# Binding a helix and its neighboring loops on 2-phospho-L-lactate guanylyltransferase

A surface that mixes charges, nonpolar side chains and exposed backbone poses a chemical problem: how can a binder cover the greasy parts without stripping water from polar groups that it cannot pair with? Here that surface belongs to 2-phospho-L-lactate guanylyltransferase from an Actinomycetota bacterium, and a 64-residue minibinder meets it with several strands and a loop.

Target sequence: MFVFVLPVKSLDTGKSRLQAAPRDRAELIRAMLLDTLDAVLECDLGPVVVVSPDSEVKDLAARNGARAMHHGGSLNEAVAAASEGPTAAILPDLPAVRADDIRAVLTGAPKGYVADWSGTGTTMLFGQTVVPHFGPDSARKHESAGYPRITGAARALTADVDTREDLERARGLGLGPRTAAWLDRMARTA

Starting binder: MIEIIRGKKVILVRMMVKDREDFEKKIRELFERLKDEVEKALYVKFFEDADGNLWVGILFEKKR

The predicted pose of the binder on its target:
Amino acid sequence: MFVFVLPVKSLDTGKSRLQAAPRDRAELIRAMLLDTLDAVLECDLGPVVVVSPDSEVKDLAARNGARAMHHGGSLNEAVAAASEGPTAAILPDLPAVRADDIRAVLTGAPKGYVADWSGTGTTMLFGQTVVPHFGPDSARKHESAGYPRITGAARALTADVDTREDLERARGLGLGPRTAAWLDRMARTA
Amino acid sequence: MIEIIRGKKVILVRMMVKDREDFEKKIRELFERLKDEVEKALYVKFFEDADGNLWVGILFEKKR
Repeated sequence: MFVFVLPVKSLDTGKSRLQAAPRDRAELIRAMLLDTLDAVLECDLGPVVVVSPDSEVKDLAARNGARAMHHGGSLNEAVAAASEGPTAAILPDLPAVRADDIRAVLTGAPKGYVADWSGTGTTMLFGQTVVPHFGPDSARKHESAGYPRITGAARALTADVDTREDLERARGLGLGPRTAAWLDRMARTA
Repeated sequence: MIEIIRGKKVILVRMMVKDREDFEKKIRELFERLKDEVEKALYVKFFEDADGNLWVGILFEKKR
């Protein structure tokens, strides 16, 4: 049985390059988290743990079928602390990802990482246990640490969202319902 | 070596195979073990681990 780990910083930080009001950014981060979480839960291959210092994030996780874990250190430390036995760490900002995308990766390799759209970051890291190096240049760091690069992963697994361009790319892949609803609201109020 | 992960609706199997004969034997055994549990295979992939061992991964849909 896998433990799926979603490391989440906060609902009120990040995504500044989306050029939206802070409340709208927080709503988008929440929408993407919940759409990603639903896909990971649907994998049906083990429990999901959301690791965050943010009390609202932990409440959202608990209300939506995941376990919540508090960790005051770095997100890499948080992922490592939750990594016991077979583990998959997945970024929470993959609003187009589907359960079958994740299942295919886990079925076809014993360990590895999925690079982001740019090829320099990491959206998913998995193995027996994981020693994470998320952050700048994480693809190279994970490869140097002995995690093979997963080739042929579905594009939705590479499509994490930080900018408006990223969101449009993910939209073209088919957004989850909460992120799609957010985008509809922004179009109506623009 | 055969790894089996059972969910509520799916079963993930990864098994090491030495050669064609071993693969055929393991597939037959797996079929007998799972025939009352599985509806169909959803995904099949062969892969090689870091030590050069050949594996097959199979994702099954469970019967309702």

The binding verdicts rest on modelled interfaces, so structures and outcomes alike are computed, not measured. Each variant is compared with the parent sequence, meaning the best design so far.

## The sheet and the binder's helix

Does valine in place of Leu12, on the binder's second strand, improve binding, or is it a liability? It is predicted to be a serious liability. Leucine rests against the target's Leu45, Leu106 and Thr107, whereas valine, a carbon shorter, misses Leu106. The binder's Lys45 also loses the target's Gly108. Leucine's reach seems to matter, and it stays.

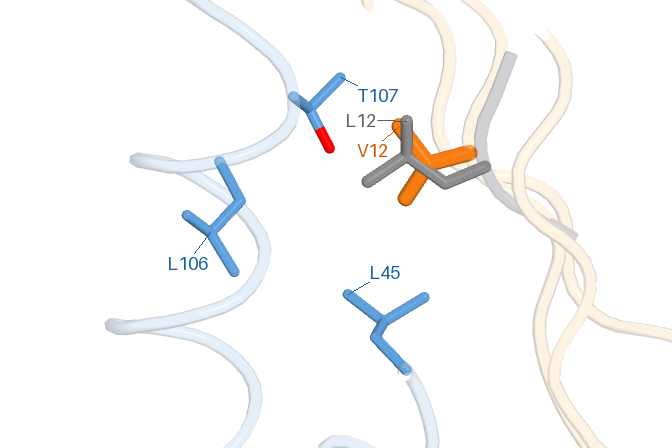
Valine in place of Leu12, with the old side chain gray, the new one orange, and target residues Leu45, Leu106 and Thr107 blue. Here and below, any dashes link polar atoms that lie close in one sampled model; only those that persist from model to model count as bonds in the text.

Relative to the parent sequence, would leucine in place of Phe31, in the binder's helix, be expected to raise or lower binding? Raise it, most likely. Neither residue makes lasting contact with the target, so the contacts do not explain the gain, though a change in the binder's internal packing might. The swap is carried forward.

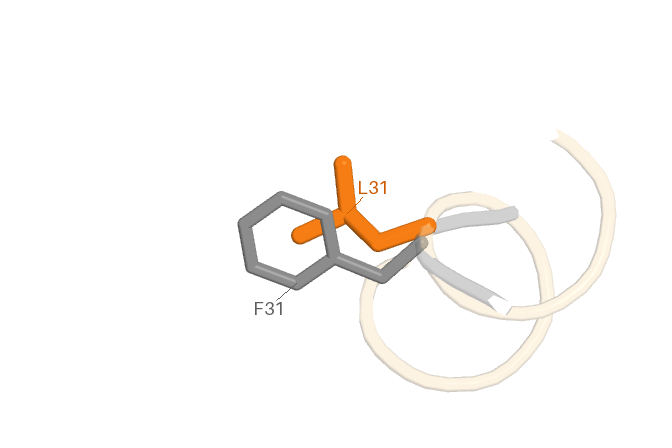
Leucine in place of Phe31, with no target residue near enough to draw.

## Along the target's helix and the loop beyond

Does tyrosine in place of Leu59, on the fourth strand, make the binder stick better? No, predicted binding is much worse. Leucine lies against the target's Arg103. Tyrosine keeps that contact, reaches Thr107 and hydrogen-bonds to Asp100, while the binder's Ile5 gains the target's Met1. These additions do not account for the loss; perhaps the large ring fits awkwardly against the helix. Leu59 stays.

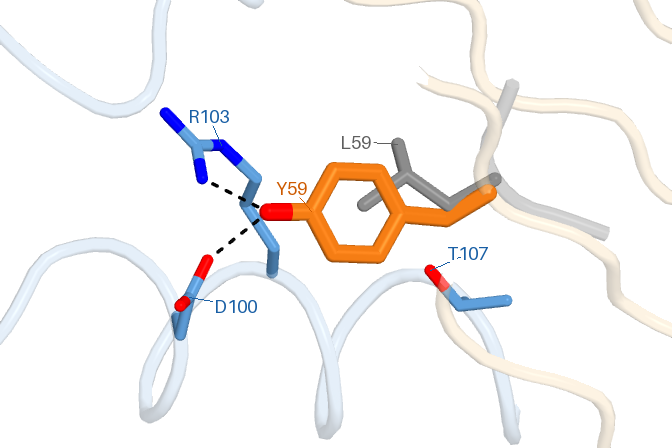
Tyrosine in place of Leu59, beside the target's Asp100, Arg103 and Thr107.

Does glutamine in place of Phe47, on the third strand, make this binder stickier? No, it is modelled as far less sticky. Phenylalanine covers the target's Gly108, Ala109 and Pro110, but glutamine meets only Gly108. Elsewhere, binder Tyr43 gains a hydrogen bond to the backbone of target Ala104, and binder Val10 loses target Leu45. A flat, nonpolar ring probably suits this loop of small residues better than a flexible amide does, and Phe47 remains.

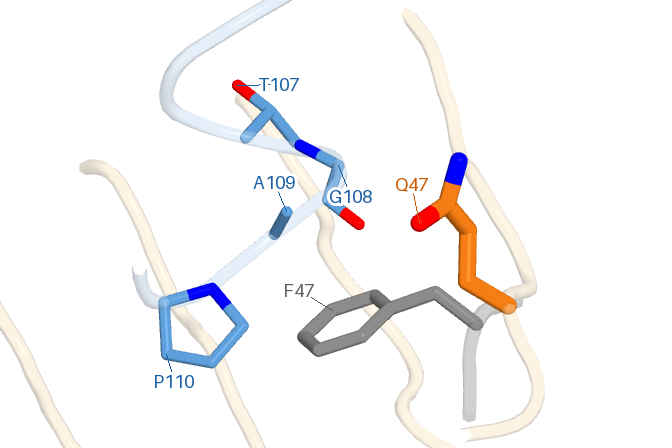
Glutamine in place of Phe47, with target residues Thr107 through Pro110.

Does combining arginine in place of Lys9, isoleucine in place of Arg14 and glutamine in place of Leu59 help binding or harm it? The prediction is severe harm. In the parent sequence, Lys9 in the binder's loop hydrogen-bonds through its backbone to target Asp44, Arg14 on the second strand bonds to the backbone of target Leu106 and Ala109, and Leu59 touches target Arg103. The variant cannot be placed reliably on the target and is dropped. Isoleucine's side chain cannot supply arginine's hydrogen bonds, but no single swap can be blamed.

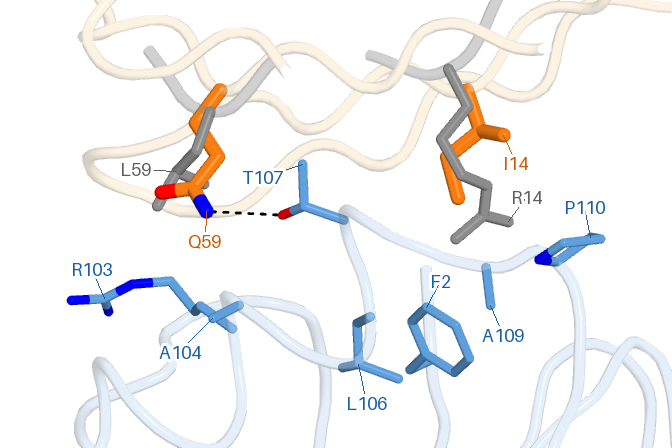
Isoleucine in place of Arg14 and glutamine in place of Leu59, with target residues including Arg103, Leu106 and Ala109.

Would glutamate in place of Ile2, lysine in place of Glu3 and tyrosine in place of Arg14 together raise or lower binding? They are expected to raise it. On the first strand, position 2 has no persistent target contact and position 3 only grazes the target's Gln128, before and after. Tyr14 keeps the hydrogen bond to target Leu106, gives up the one to Ala109 and leans on Thr107, so its ring may usefully add packing to a polar contact. Binder Lys45 now touches target Thr107 and bonds to the backbone of Ala104, while binder Ile5 reaches target Met1. All three swaps enter the parent sequence.

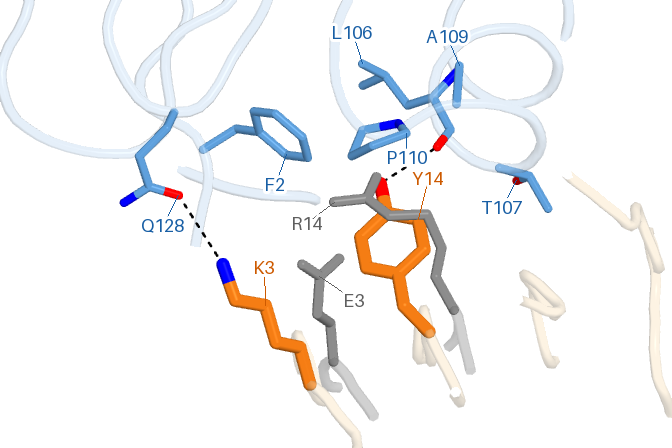
Tyrosine in place of Arg14 and lysine in place of Glu3, with target residues including Leu106, Thr107, Ala109 and Gln128.

## The binder's loop and the strands around it

Does the binder hold on better with arginine in place of Lys8, leucine in place of Val10 and aspartate in place of Phe47? No, computed binding is far worse, and the parent sequence stands. Position 8 in the loop and position 10 on the second strand keep their backbone hydrogen bonds to target Asp44, but Leu10 rests on the target's Arg103 instead of Asp44 and Leu45. Asp47 only skims the loop that phenylalanine covers, and its charge is plausibly costly there, though the swaps are not separated. New contacts from binder Lys3 to target Gln128 and binder Tyr14 to target Ala109 do not compensate.

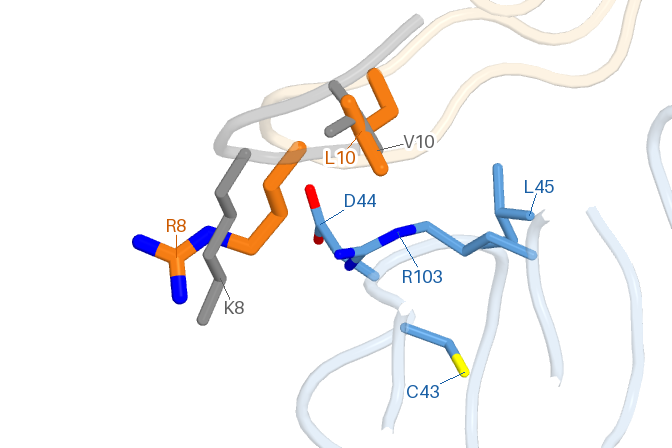
Leucine in place of Val10 and arginine in place of Lys8, near the target's Cys43, Asp44, Leu45 and Arg103.

Is the binder stickier with histidine in place of Ile5, tyrosine in place of Lys8 and isoleucine in place of Phe47? No, it is predicted to be much less sticky. On the first strand, Ile5 touches the target's Met1, Phe2 and Leu45; histidine trades Leu45 for Pro86 and hydrogen-bonds to the backbone of Met1. Tyr8 adds packing against target Asp44, and Ile47 misses target Pro110, although binder Tyr14 picks up both Ala109 and Pro110. Poorer nonpolar fit at position 5 or 47 could be responsible. None of the swaps is kept.

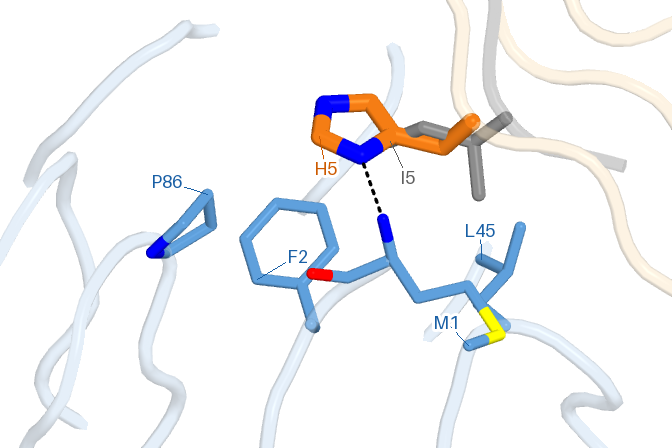
Histidine in place of Ile5, among the target's Met1, Phe2, Leu45 and Pro86.

Is arginine back in place of Tyr14 an improvement or a liability? It is a predicted liability. Both residues hydrogen-bond to the backbone of target Leu106, but arginine lacks the contact with Thr107, and binder Lys45 lets go of target Ala104 and Thr107. Because this swap is made alone, it suggests that tyrosine contributes to the earlier combined gain. Tyr14 stays.

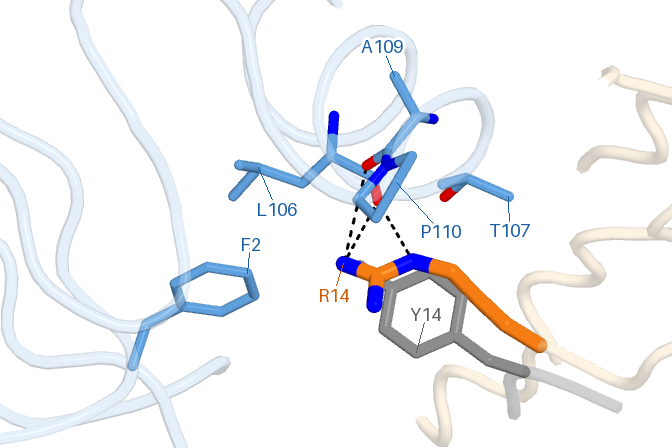
Arginine in place of Tyr14, with target residues including Leu106, Thr107 and Ala109.

Should binding rise or fall with leucine in place of Ile5, arginine in place of Lys8 and glutamate in place of Lys9? It is expected to fall, so the variant is set aside. Leu5 keeps the target's Met1 and Phe2 but loses Leu45, while binder Tyr14 gains target Pro110. The loop's backbone bonds to target Asp44 survive. Either the altered branching at position 5 or a negative charge near Asp44 might explain the decline.

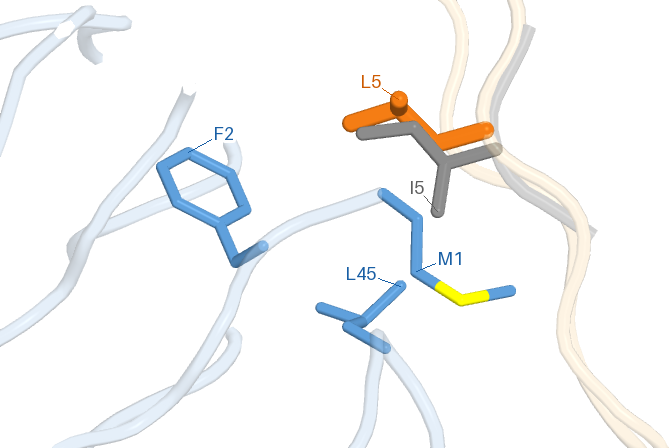
Leucine in place of Ile5, beside the target's Met1, Phe2 and Leu45.

## Across the face of the sheet

Does leucine in place of Tyr43, on the third strand, make the binder stick better? Yes, modelled binding improves, and the swap joins the parent sequence. Both side chains sit against the target's Ala104 and Thr107, so the contacts leave the gain unexplained. A compact nonpolar residue may simply fit these small helix residues more comfortably.

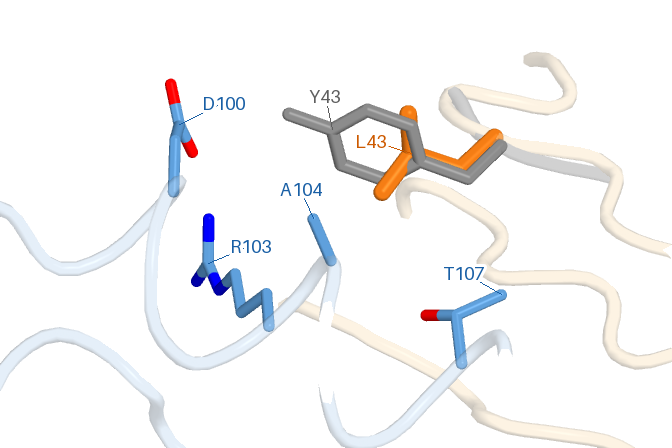
Leucine in place of Tyr43, with the target's Asp100, Arg103, Ala104 and Thr107.

Does alanine in place of Val10 make this binder stickier? No, the prediction is less sticky. Its backbone still bonds to target Asp44, but the packing against Asp44 and Leu45 disappears. A lone methyl group appears too small for the space, and valine is retained.

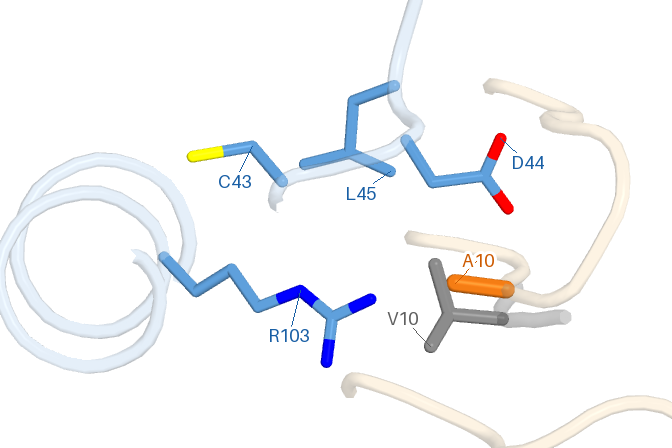
Alanine in place of Val10, near the target's Cys43, Asp44, Leu45 and Arg103.

In the current parent sequence, does valine in place of Leu12 help or hinder? It hinders predicted binding, though less severely than before. Valine now touches only the target's Leu45, losing Leu106 and Thr107. Binder Tyr14 gains contact with target Thr107 as binder Lys45 loses it. Both backgrounds suggest that leucine's length bridges the target's loop and helix, and it stays.

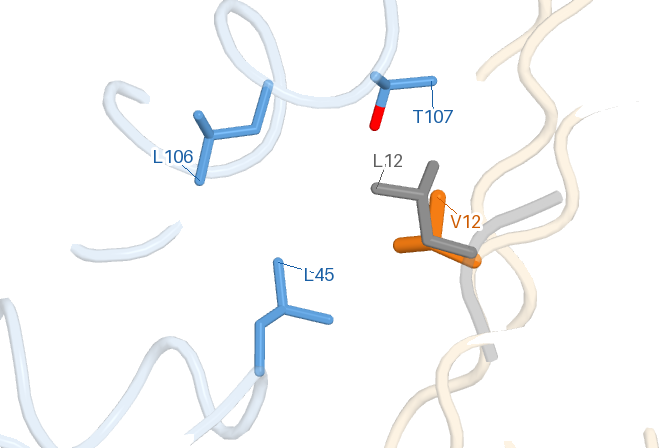
Valine in place of Leu12, beside the target's Leu45, Leu106 and Thr107.

## The first strand and its turn

Would threonine in place of Lys3 be expected to raise or lower binding? Neither; binding would likely be about unchanged. Neither residue engages the target consistently, which fits a tolerant position. The parent sequence keeps lysine.

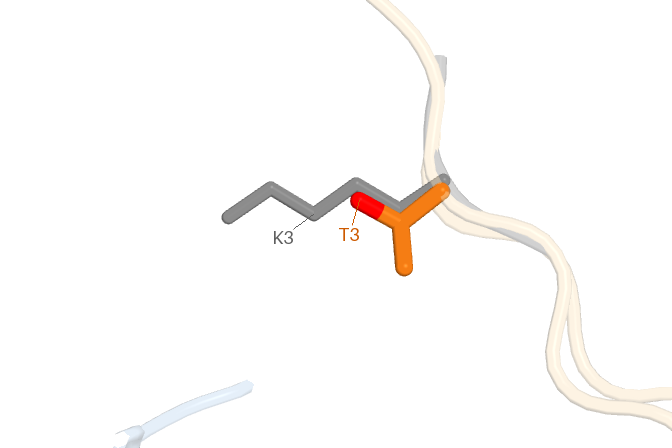
Threonine in place of Lys3, with no target residue close enough to show.

Does isoleucine in place of Gly7, in the binder's loop, give a better grip? No, computed binding is worse. Glycine only brushes target Asp44, whereas isoleucine presses on Met1, Asp44 and Leu45. Binder Lys9 and Leu43 also gain packing against target Asp44 and Arg103, respectively. However, binder Lys8 and Val10 lose their backbone bonds to Asp44, and binder Ile5 loses target Phe2. The bulky residue probably distorts a turn that glycine permits, and Gly7 stays.

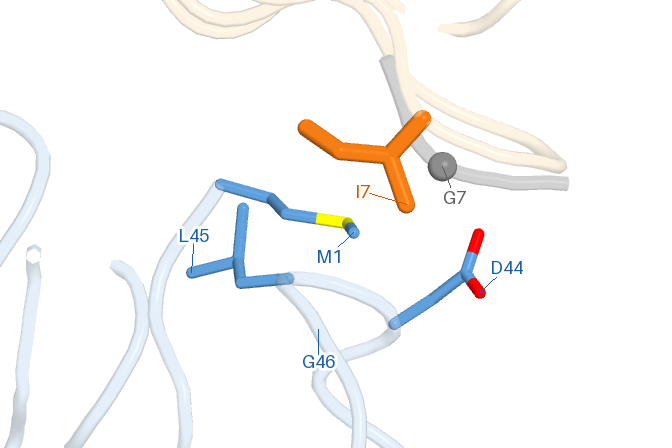
Isoleucine in place of Gly7, with the target's Met1, Asp44, Leu45 and Gly46.

## The whole interface

The best design carries Glu2, Lys3, Tyr14, Leu31 and Leu43, and is predicted to bind far better than the starting binder, with a confidently modelled interface.

Final binder: MEKIIRGKKVILVYMMVKDREDFEKKIRELLERLKDEVEKALLVKFFEDADGNLWVGILFEKKR

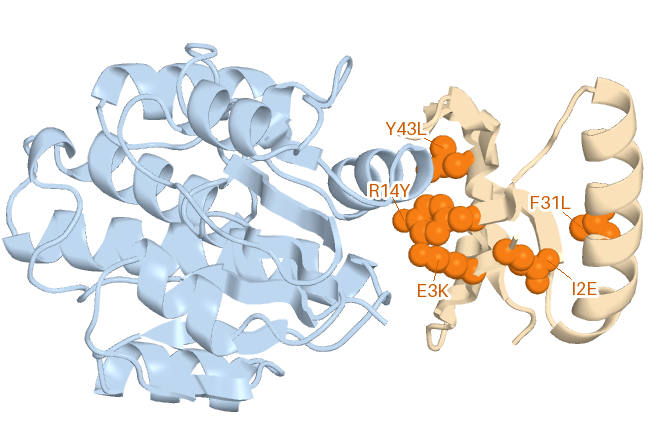
The final complex, with the target pale blue, the binder pale orange and side chains that differ from the start as orange spheres.

Around the target's Asp44 and Leu45, the predictions favor backbone hydrogen bonds from binder positions 8 to 10, glycine at 7, and branched nonpolar side chains of particular shapes: Ile5, Val10 and Leu12. Along the target's helix, they favor leucines at binder positions 43 and 59 and a hydrogen-bonding aromatic, tyrosine, at 14. The following target loop is best covered by binder Phe47, alongside Lys45, which no variant changes. Away from the interface, leucine is preferred to phenylalanine at 31.

The predictions argue against shortening positions 10 or 12, giving up the ring at 47, placing tyrosine at 59, or adding bulk at 7 at the expense of the loop's hydrogen bonds.